# Side-chain requirements of a minibinder against myosin-binding protein H

The target was a fibronectin type-III domain of human myosin-binding protein H: APLLLTLDDVSSSSVTVSWEPPERLGRLGLQGYVLELCREGASEWVPVSARPMMVTQQTVRNLALGDKFLLRVSAVSSAGAGPPAMLDQPIHIREN

The starting design was a 64-residue minibinder: MSPAERRRLIEMLRDITMAMQDIRRRMKRSGGASERALRNMKAAIQLAGEVADALMEEEERDRQ

Modelled complex:
């Protein structure tokens, strides 16, 4: 699983999170990470990007005031997606 | 560049990123590294990932 999924910044329309690579991907090629979002009240996790990404910091854009959701990130290898790491608390989009 | 060369570069960048993250992890655990060094390493890791992602986008486009 990725490590230390952390909330770096929140604005009225976006959120930026970062994480660290898993410790145990030595010999397998990492294909990338999938950041997913689950809105409050929903049961499904929706990928933020169209494909796994190699970056370890990502900004989710086009969020609306009042949005509430959870975030998680998984590492993807040739064996498929591994266990996700989840942010501790839901994110609330509001003006500040 | 050729598709094989692009794939090799992507794999090299992935390996470099993982190695840099391991180095950064060790720097943090030892407690001796400056905040500037840790910050610069994090930025370098992100940039390497961005290059790898750009090459992967080109790879996927060429497969269409």
């Amino acid at each position: 699983a990725p490590l230390l999924l952390t909330l770096d910044d929140v604005s009225s329309s976006s959120v930026t999170v970062s994480w660290e690579p898993p410790e145990r991907l030595g010999r397998l090629g990492l294909q990338g990470y999938v950041l997913e979002l689950c809105r409050e009240g929903a049961s499904e996790w929706v990928p933020v990007s169209a494909r796994p990404m190699m970056v370890t910091q990502q900004t989710v854009r086009n969020l609306a005031l009042g949005d509430k959701f959870l975030l998680r990130v998984s590492a993807v290898s040739s064996a498929g997606a591994g266990p996700p790491a989840m942010l501790d608390q839901p994110i609330h989009i509001r003006e500040n | 560049m050729s598709p094989a060369e692009r794939r090799r570069l992507i794999e090299m960048l992935r390996d470099i990123t993982m190695a840099m993250q391991d180095i950064r992890r060790r720097m943090k655990r030892s407690g001796g590294a400056s905040e500037r060094a840790l910050r610069n390493m994090k930025a370098a890791i992100q940039l390497a990932g961005e290059v790898a992602d750009a090459l992967m986008e080109e790879e996927e486009r060429d497969r269409q």

The site consisted largely of loops. Binder helix 1 faced the target segment from Glu20 to Gln31, while helix 2 followed the target segment from Arg51 through Met54 and Val55 into a strand bearing Thr56 and Gln57. All structures and binding effects described here were computed, not measured.

Each mutant was made from, and compared with, the best design so far, termed the incumbent. Residues belong to the binder unless assigned to the target.

## Polar contacts along the two helices

Provided Arg25→Val, Asp53→Phe and Glu57→Lys were present together, the binder's hold was predicted to loosen. Arg25 had hydrogen-bonded to the backbone of target Pro21, Asp53 to that of target Met54 and Val55, and Glu57 had paired with target Arg51. The mutant could not be placed reliably, but valine and phenylalanine side chains cannot form such bonds, and lysine might repel the arginine.

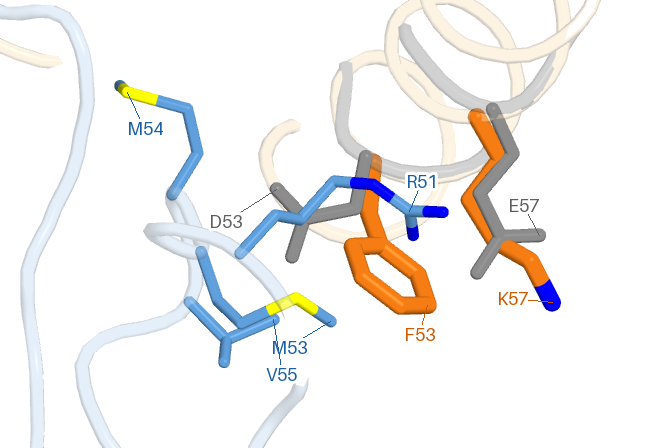
Asp53→Phe and Glu57→Lys overlaid on the earlier pose near target Arg51, Met53, Met54 and Val55, with old side chains gray, new ones orange and target residues blue. These views use one predicted model apiece and draw its polar contacts as dashes; only those that persist from model to model count as bonds in the text.

Versus the incumbent, the Arg14→Leu, Gln46→Tyr mutant was predicted to be the weaker binder. Arg14 had bonded to the backbone of target Gln31, and Gln46 to that of target Thr56 and Gln57. No dependable structure emerged, so the loss could not be assigned to either substitution.

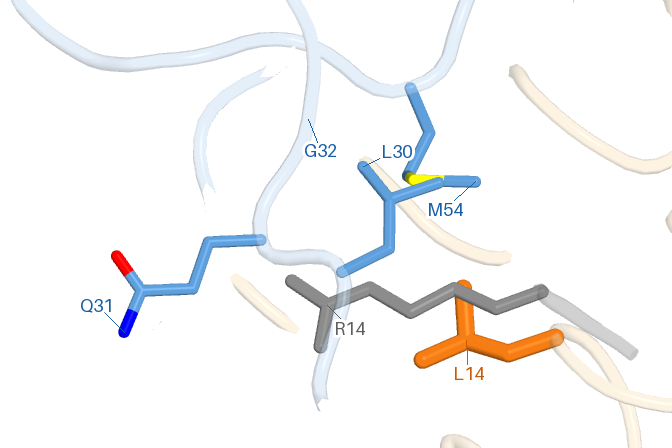
Arg14→Leu beside target Leu30, Gln31 and Met54.

Judged against the incumbent, the Gln21→Ala, Asp53→Ile mutant had a looser modelled hold. Its binding geometry was uncertain, but alanine could not reproduce the hydrogen bond from Gln21 to target Glu20, nor isoleucine the bonds between Asp53 and the target backbone.

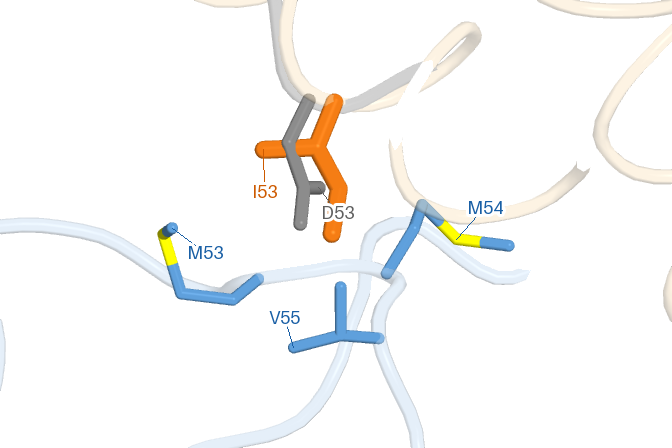
Asp53→Ile overlaid on the earlier pose near target Met53, Met54 and Val55.

Arg14→His, Glu50→Pro and Glu60→Pro were together expected to disfavor complex formation. Glu50 had rested on target Val55, and Glu60 had formed a salt bridge with target Arg51. The new contacts were unresolved, although proline lacks a backbone amide hydrogen and may have disrupted helix 2.

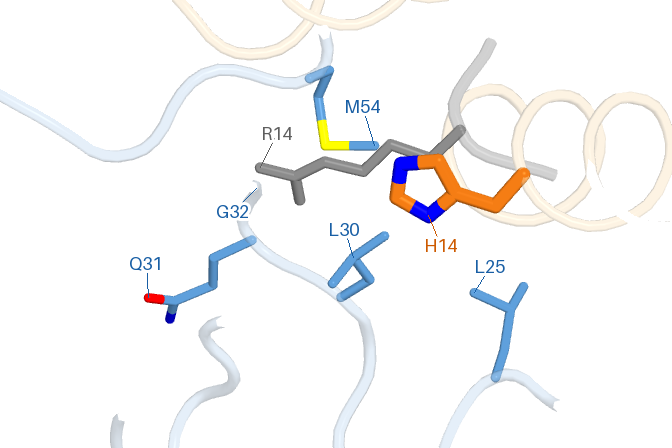
Arg14→His among target Leu25, Leu30, Gln31 and Met54.

## Around target Met54 and the adjoining strand

Arg14→Val merited attention because it greatly improved predicted binding, and this mutant became the incumbent. Arginine had contacted target Gln31 and Met54, whereas valine gave up the backbone hydrogen bond and settled against target Leu30 and Met54. A compact nonpolar group plausibly suited these two hydrophobic neighbors. Elsewhere, Asp53 replaced Glu60 as the salt-bridge partner of target Arg51.

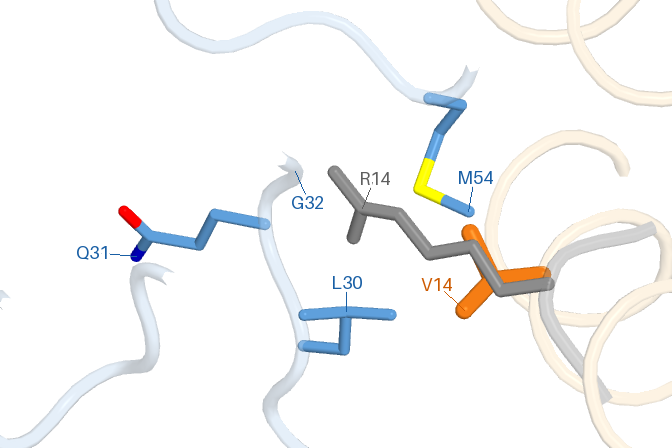
Arg14→Val beside target Leu30, Gln31 and Met54.

For Gln21→Met with Asp53→Ser, the computed verdict was strongly unfavorable. Gln21 had lain against target Pro21, while Asp53 had combined its salt bridge with bonds to the backbone of target Met54 and Val55. No reliable complex was obtained, but the shorter, uncharged serine probably could not sustain that network.

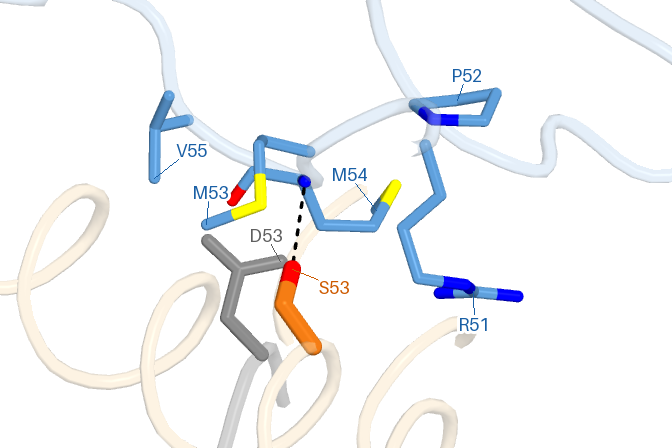
Asp53→Ser along target residues Arg51 to Val55.

With Met56→Arg present, the binder's hold was expected to loosen. Nonpolar contact with target Met54 gave way to a hydrogen bond with the backbone of target Gln31. That bond apparently did not offset wider losses: Met18 left target Pro21, and both Arg25 and Lys28 lost salt bridges to target Glu20.

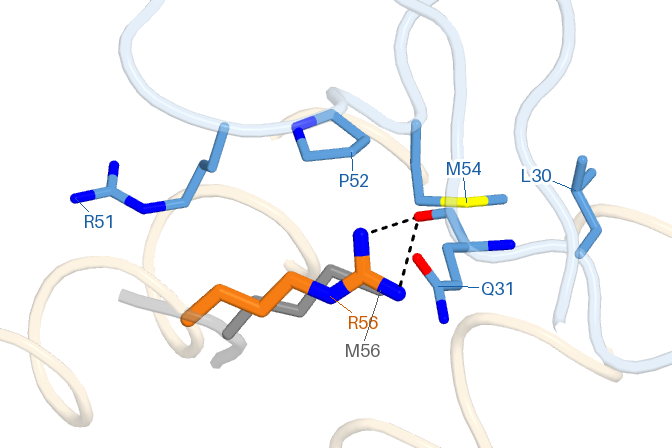
Met56→Arg with target Gln31, Arg51 and Met54.

Relative to the incumbent, the Gln46→Lys, Ala52→Ser, Glu60→Ala mutant was predicted to bind far more weakly. Its position on the target was uncertain. Since Glu60 no longer had a stable partner, the likelier causes were disturbance of the Gln46 bonds to the target strand, or a polar hydroxyl where Ala52 had met target Met54.

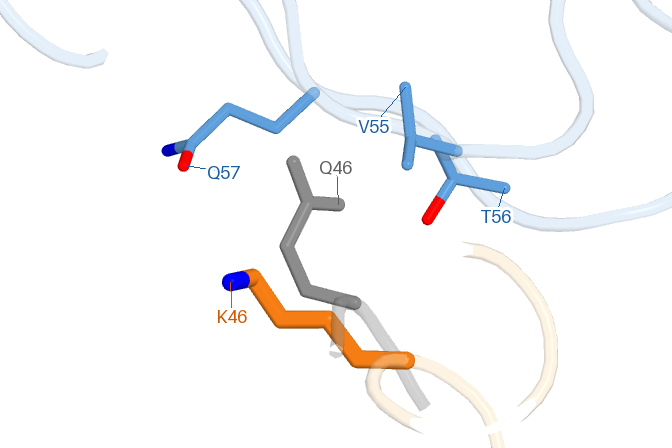
Gln46→Lys opposite target Val55, Thr56 and Gln57.

## The flanks of the site and the face of helix 2

Judged against the incumbent, the Met18→Tyr, Gln21→Trp, Ile45→Tyr mutant had a looser computed hold. Tyr18 and Trp21 kept the earlier contacts and added hydrogen bonds, respectively to the backbone of target Glu23 and to target Glu20, while position 45 remained peripheral. However, Arg24 and Arg25 lost their salt bridges to target Glu20, suggesting that the large rings were accommodated at their neighbors' expense.

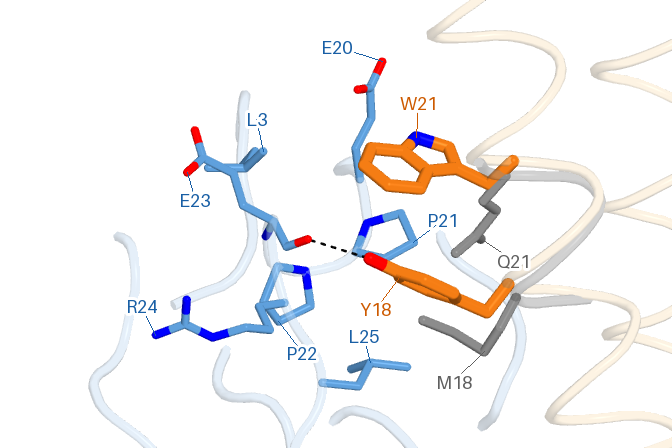
Met18→Tyr and Gln21→Trp along target residues Glu20 to Leu25.

Lys42→Met was predicted to disfavor complex formation strongly. Lysine had only grazed target Ser18, yet with methionine the binder shifted, bringing position 42 against target Asp8 and Asp9. Helix 1 gained other partners but lost contacts with target Glu20, Pro21 and Leu25. A positive charge here may have helped to orient the binder despite making little direct contact.

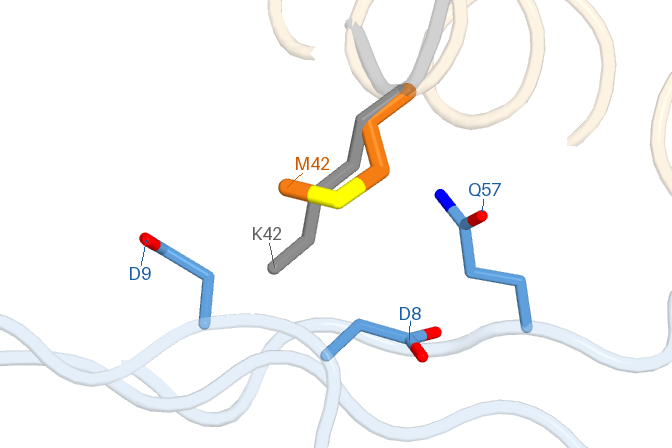
Lys42→Met near target Asp8, Asp9 and Gln57, with the old binder overlaid on the new pose.

The combination of Asp15→Ser, Gly49→Glu and Ala52→Ile merited attention because it severely impaired modelled binding. Position 15 had scarcely engaged the target, and Ile52 still touched target Met54. Glu49 reached across to bond with target Thr56, while Gln46 lost its bonds to the backbone of target Thr56 and Gln57. The added bulk may have crowded Gln46 off the strand.

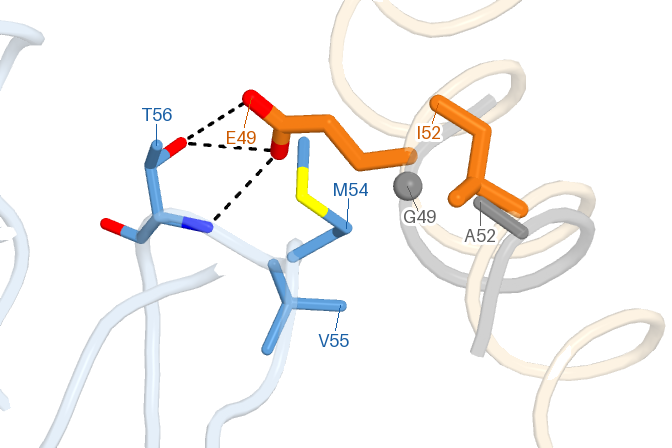
Gly49→Glu and Ala52→Ile facing target Met54, Val55 and Thr56.

For Gln21→Met, Lys42→Arg and Gln46→Tyr, the predicted verdict was unfavorable. Met21 stayed on target Pro21, and Arg42 gained a salt bridge to target Glu20 as Arg25 lost its own. Tyr46 still covered target Val55 and Gln57 but lacked the glutamine's hydrogen bonds to the backbone, a plausible source of the decline.

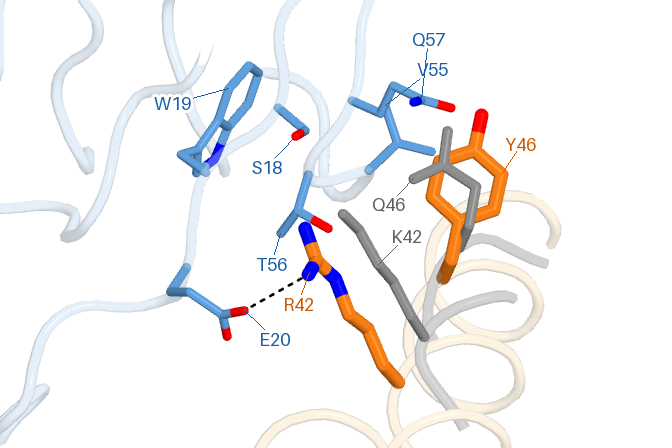
Gln46→Tyr and Lys42→Arg with target Glu20, Val55, Thr56 and Gln57.

Provided Ala52→Glu was present, the binder's hold was predicted to loosen sharply. Alanine had sat against target Met54, and the mutant yielded no trustworthy arrangement. This single change, consistent with the earlier mutants containing serine or isoleucine here, suggested that position 52 needed to be both small and nonpolar.

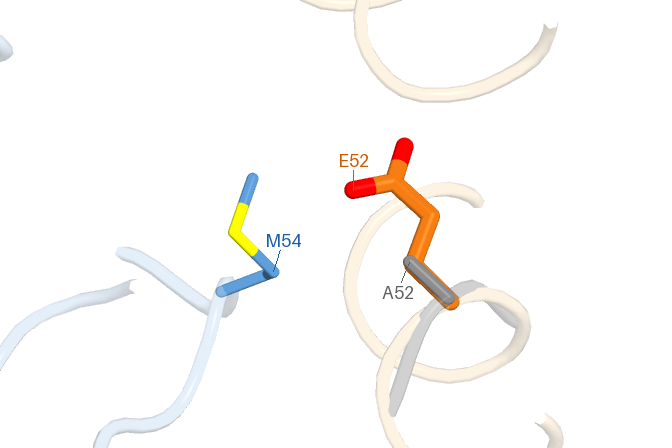
Ala52→Glu beside target Met54.

## Helix 1 and the target loop from Glu20 to Leu30

Versus the incumbent, the Val14→Lys, Gln21→Met, Glu57→Asp mutant was predicted to bind about equally well, and it was not retained. Lys14 kept contact with target Met54 but not target Leu30, Met21 remained on target Pro21, and Asp57 formed a salt bridge with target Arg51. Gains and losses may have cancelled, so lysine alone could not be assumed equivalent to valine.

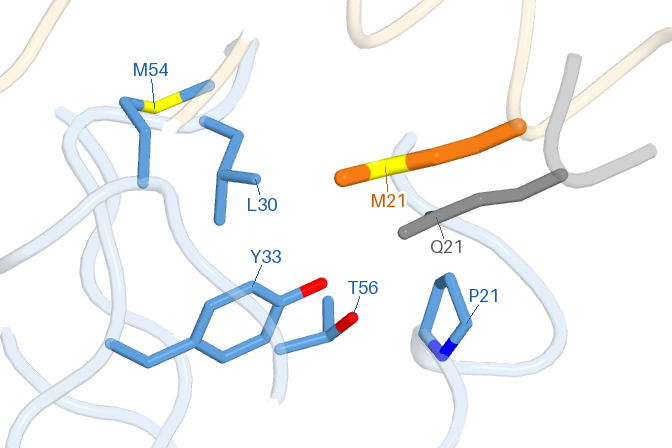
Gln21→Met among target Pro21, Leu30, Tyr33 and Met54.

Judged against the incumbent, the Asp15→Glu, Arg25→Glu, Glu50→Arg mutant had a far looser predicted hold. Arg25 had paired with target Glu20 and bonded to the backbone of target Pro21, so reversing its charge probably introduced repulsion. Without a reliable structure, contributions from the other substitutions could not be excluded.

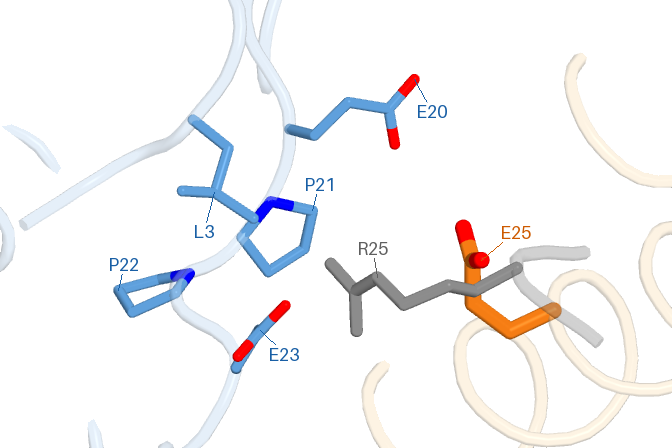
Arg25→Glu beside target residues Glu20 to Glu23.

Gln21→Met, Arg24→Tyr and Arg25→Asn were together predicted to favor complex formation strongly, and all were carried forward. Whereas glutamine had touched only target Pro21, Met21 also reached target Leu25, Leu30 and Tyr33. Tyr24 exchanged a salt bridge for a hydrogen bond to target Glu20 and lay against target Pro21. Asn25 bonded to the backbone of target Pro22, and Lys42 now engaged target Glu20 and the backbone of target Trp19. Met21 had appeared in earlier mutants without a net gain, so its access to the hydrophobic cluster may have depended on its new neighbors.

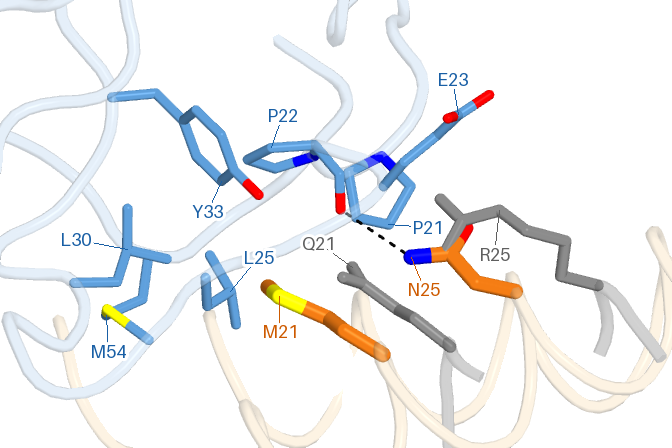
Gln21→Met and Arg25→Asn with target Pro21, Pro22, Leu25, Leu30 and Tyr33.

Tyr24→Arg with Met56→Glu merited attention because it greatly impaired predicted binding. Arginine restored the salt bridge to target Glu20 but forfeited the ring's contact with target Pro21. Glu56 leaned on target Arg51 without forming a salt bridge, whereas methionine had brushed target Met54. Either the lost ring or the added charge at position 56 could have been responsible.

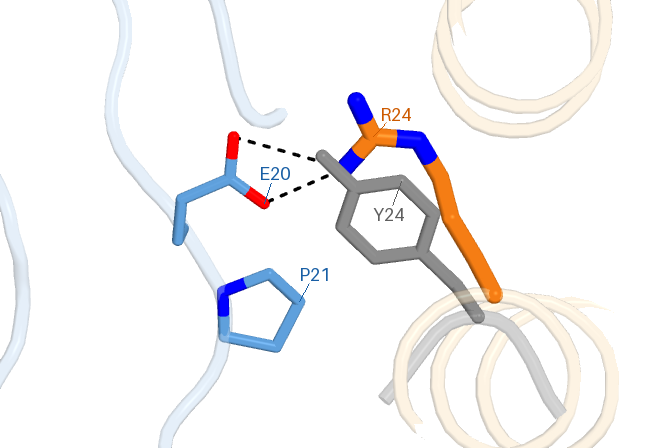
Tyr24→Arg beside target Glu20 and Pro21.

For Met18→Ile with Gly49→Ala, the computed verdict was favorable, and both were retained. Ile18 kept contact with target Leu30 and traded target Leu25 and Gly29 for target Met54. Ala49 placed a methyl group against target Met54 and Val55, which glycine had hardly reached. Closer nonpolar packing, and perhaps alanine's greater helix propensity, could explain the gain, although neither substitution was tested alone.

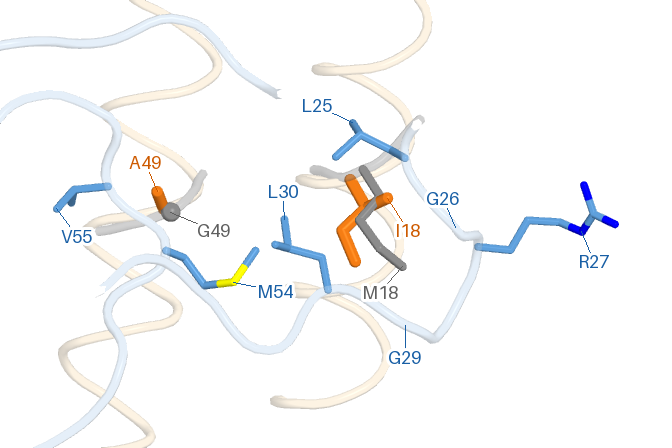
Met18→Ile and Gly49→Ala with target Leu25, Leu30, Met54 and Val55.

## The interface as a whole

The best design carried Arg14→Val, Met18→Ile, Gln21→Met, Arg24→Tyr, Arg25→Asn and Gly49→Ala, and was predicted to bind far better than the starting design: MSPAERRRLIEMLVDITIAMMDIYNRMKRSGGASERALRNMKAAIQLAAEVADALMEEEERDRQ

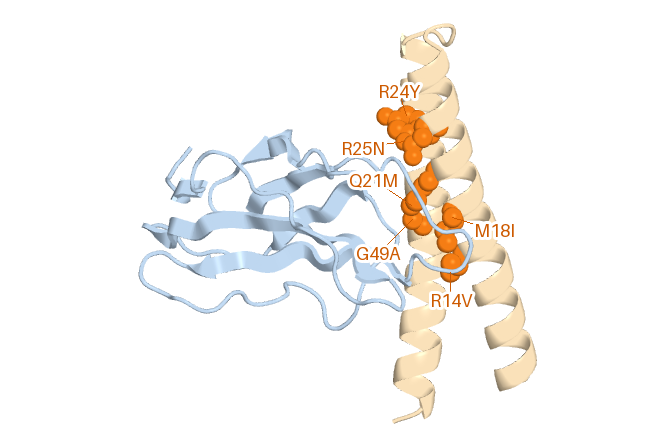
The final complex, with the target pale blue, the binder pale orange and side chains differing from the start as orange spheres.

The predictions favored a nonpolar center of modest bulk. Val14 and Ile18 lay against target Met54, Met21 reached target Pro21, Leu25, Leu30 and Tyr33, and alanine suited positions 49 and 52. Of the retained substitutions, only Arg14→Val was assessed in isolation.

Around this center, the models favored polar groups matched to specific partners. Gln46 and Asp53 bonded to the target backbone from Met54 to Gln57, with Asp53 also pairing with target Arg51. Aromatic Tyr24 and basic Lys28 and Lys42 engaged target Glu20, while Asn25 bonded to the adjacent loop.

Single substitutions argued against glutamate at binder position 52, methionine at 42 and arginine at 56. Combined mutants argued, less directly, against replacing Gln46 or Asp53, placing glutamate at 25 or 49, putting large rings at both 18 and 21, and introducing proline into helix 2.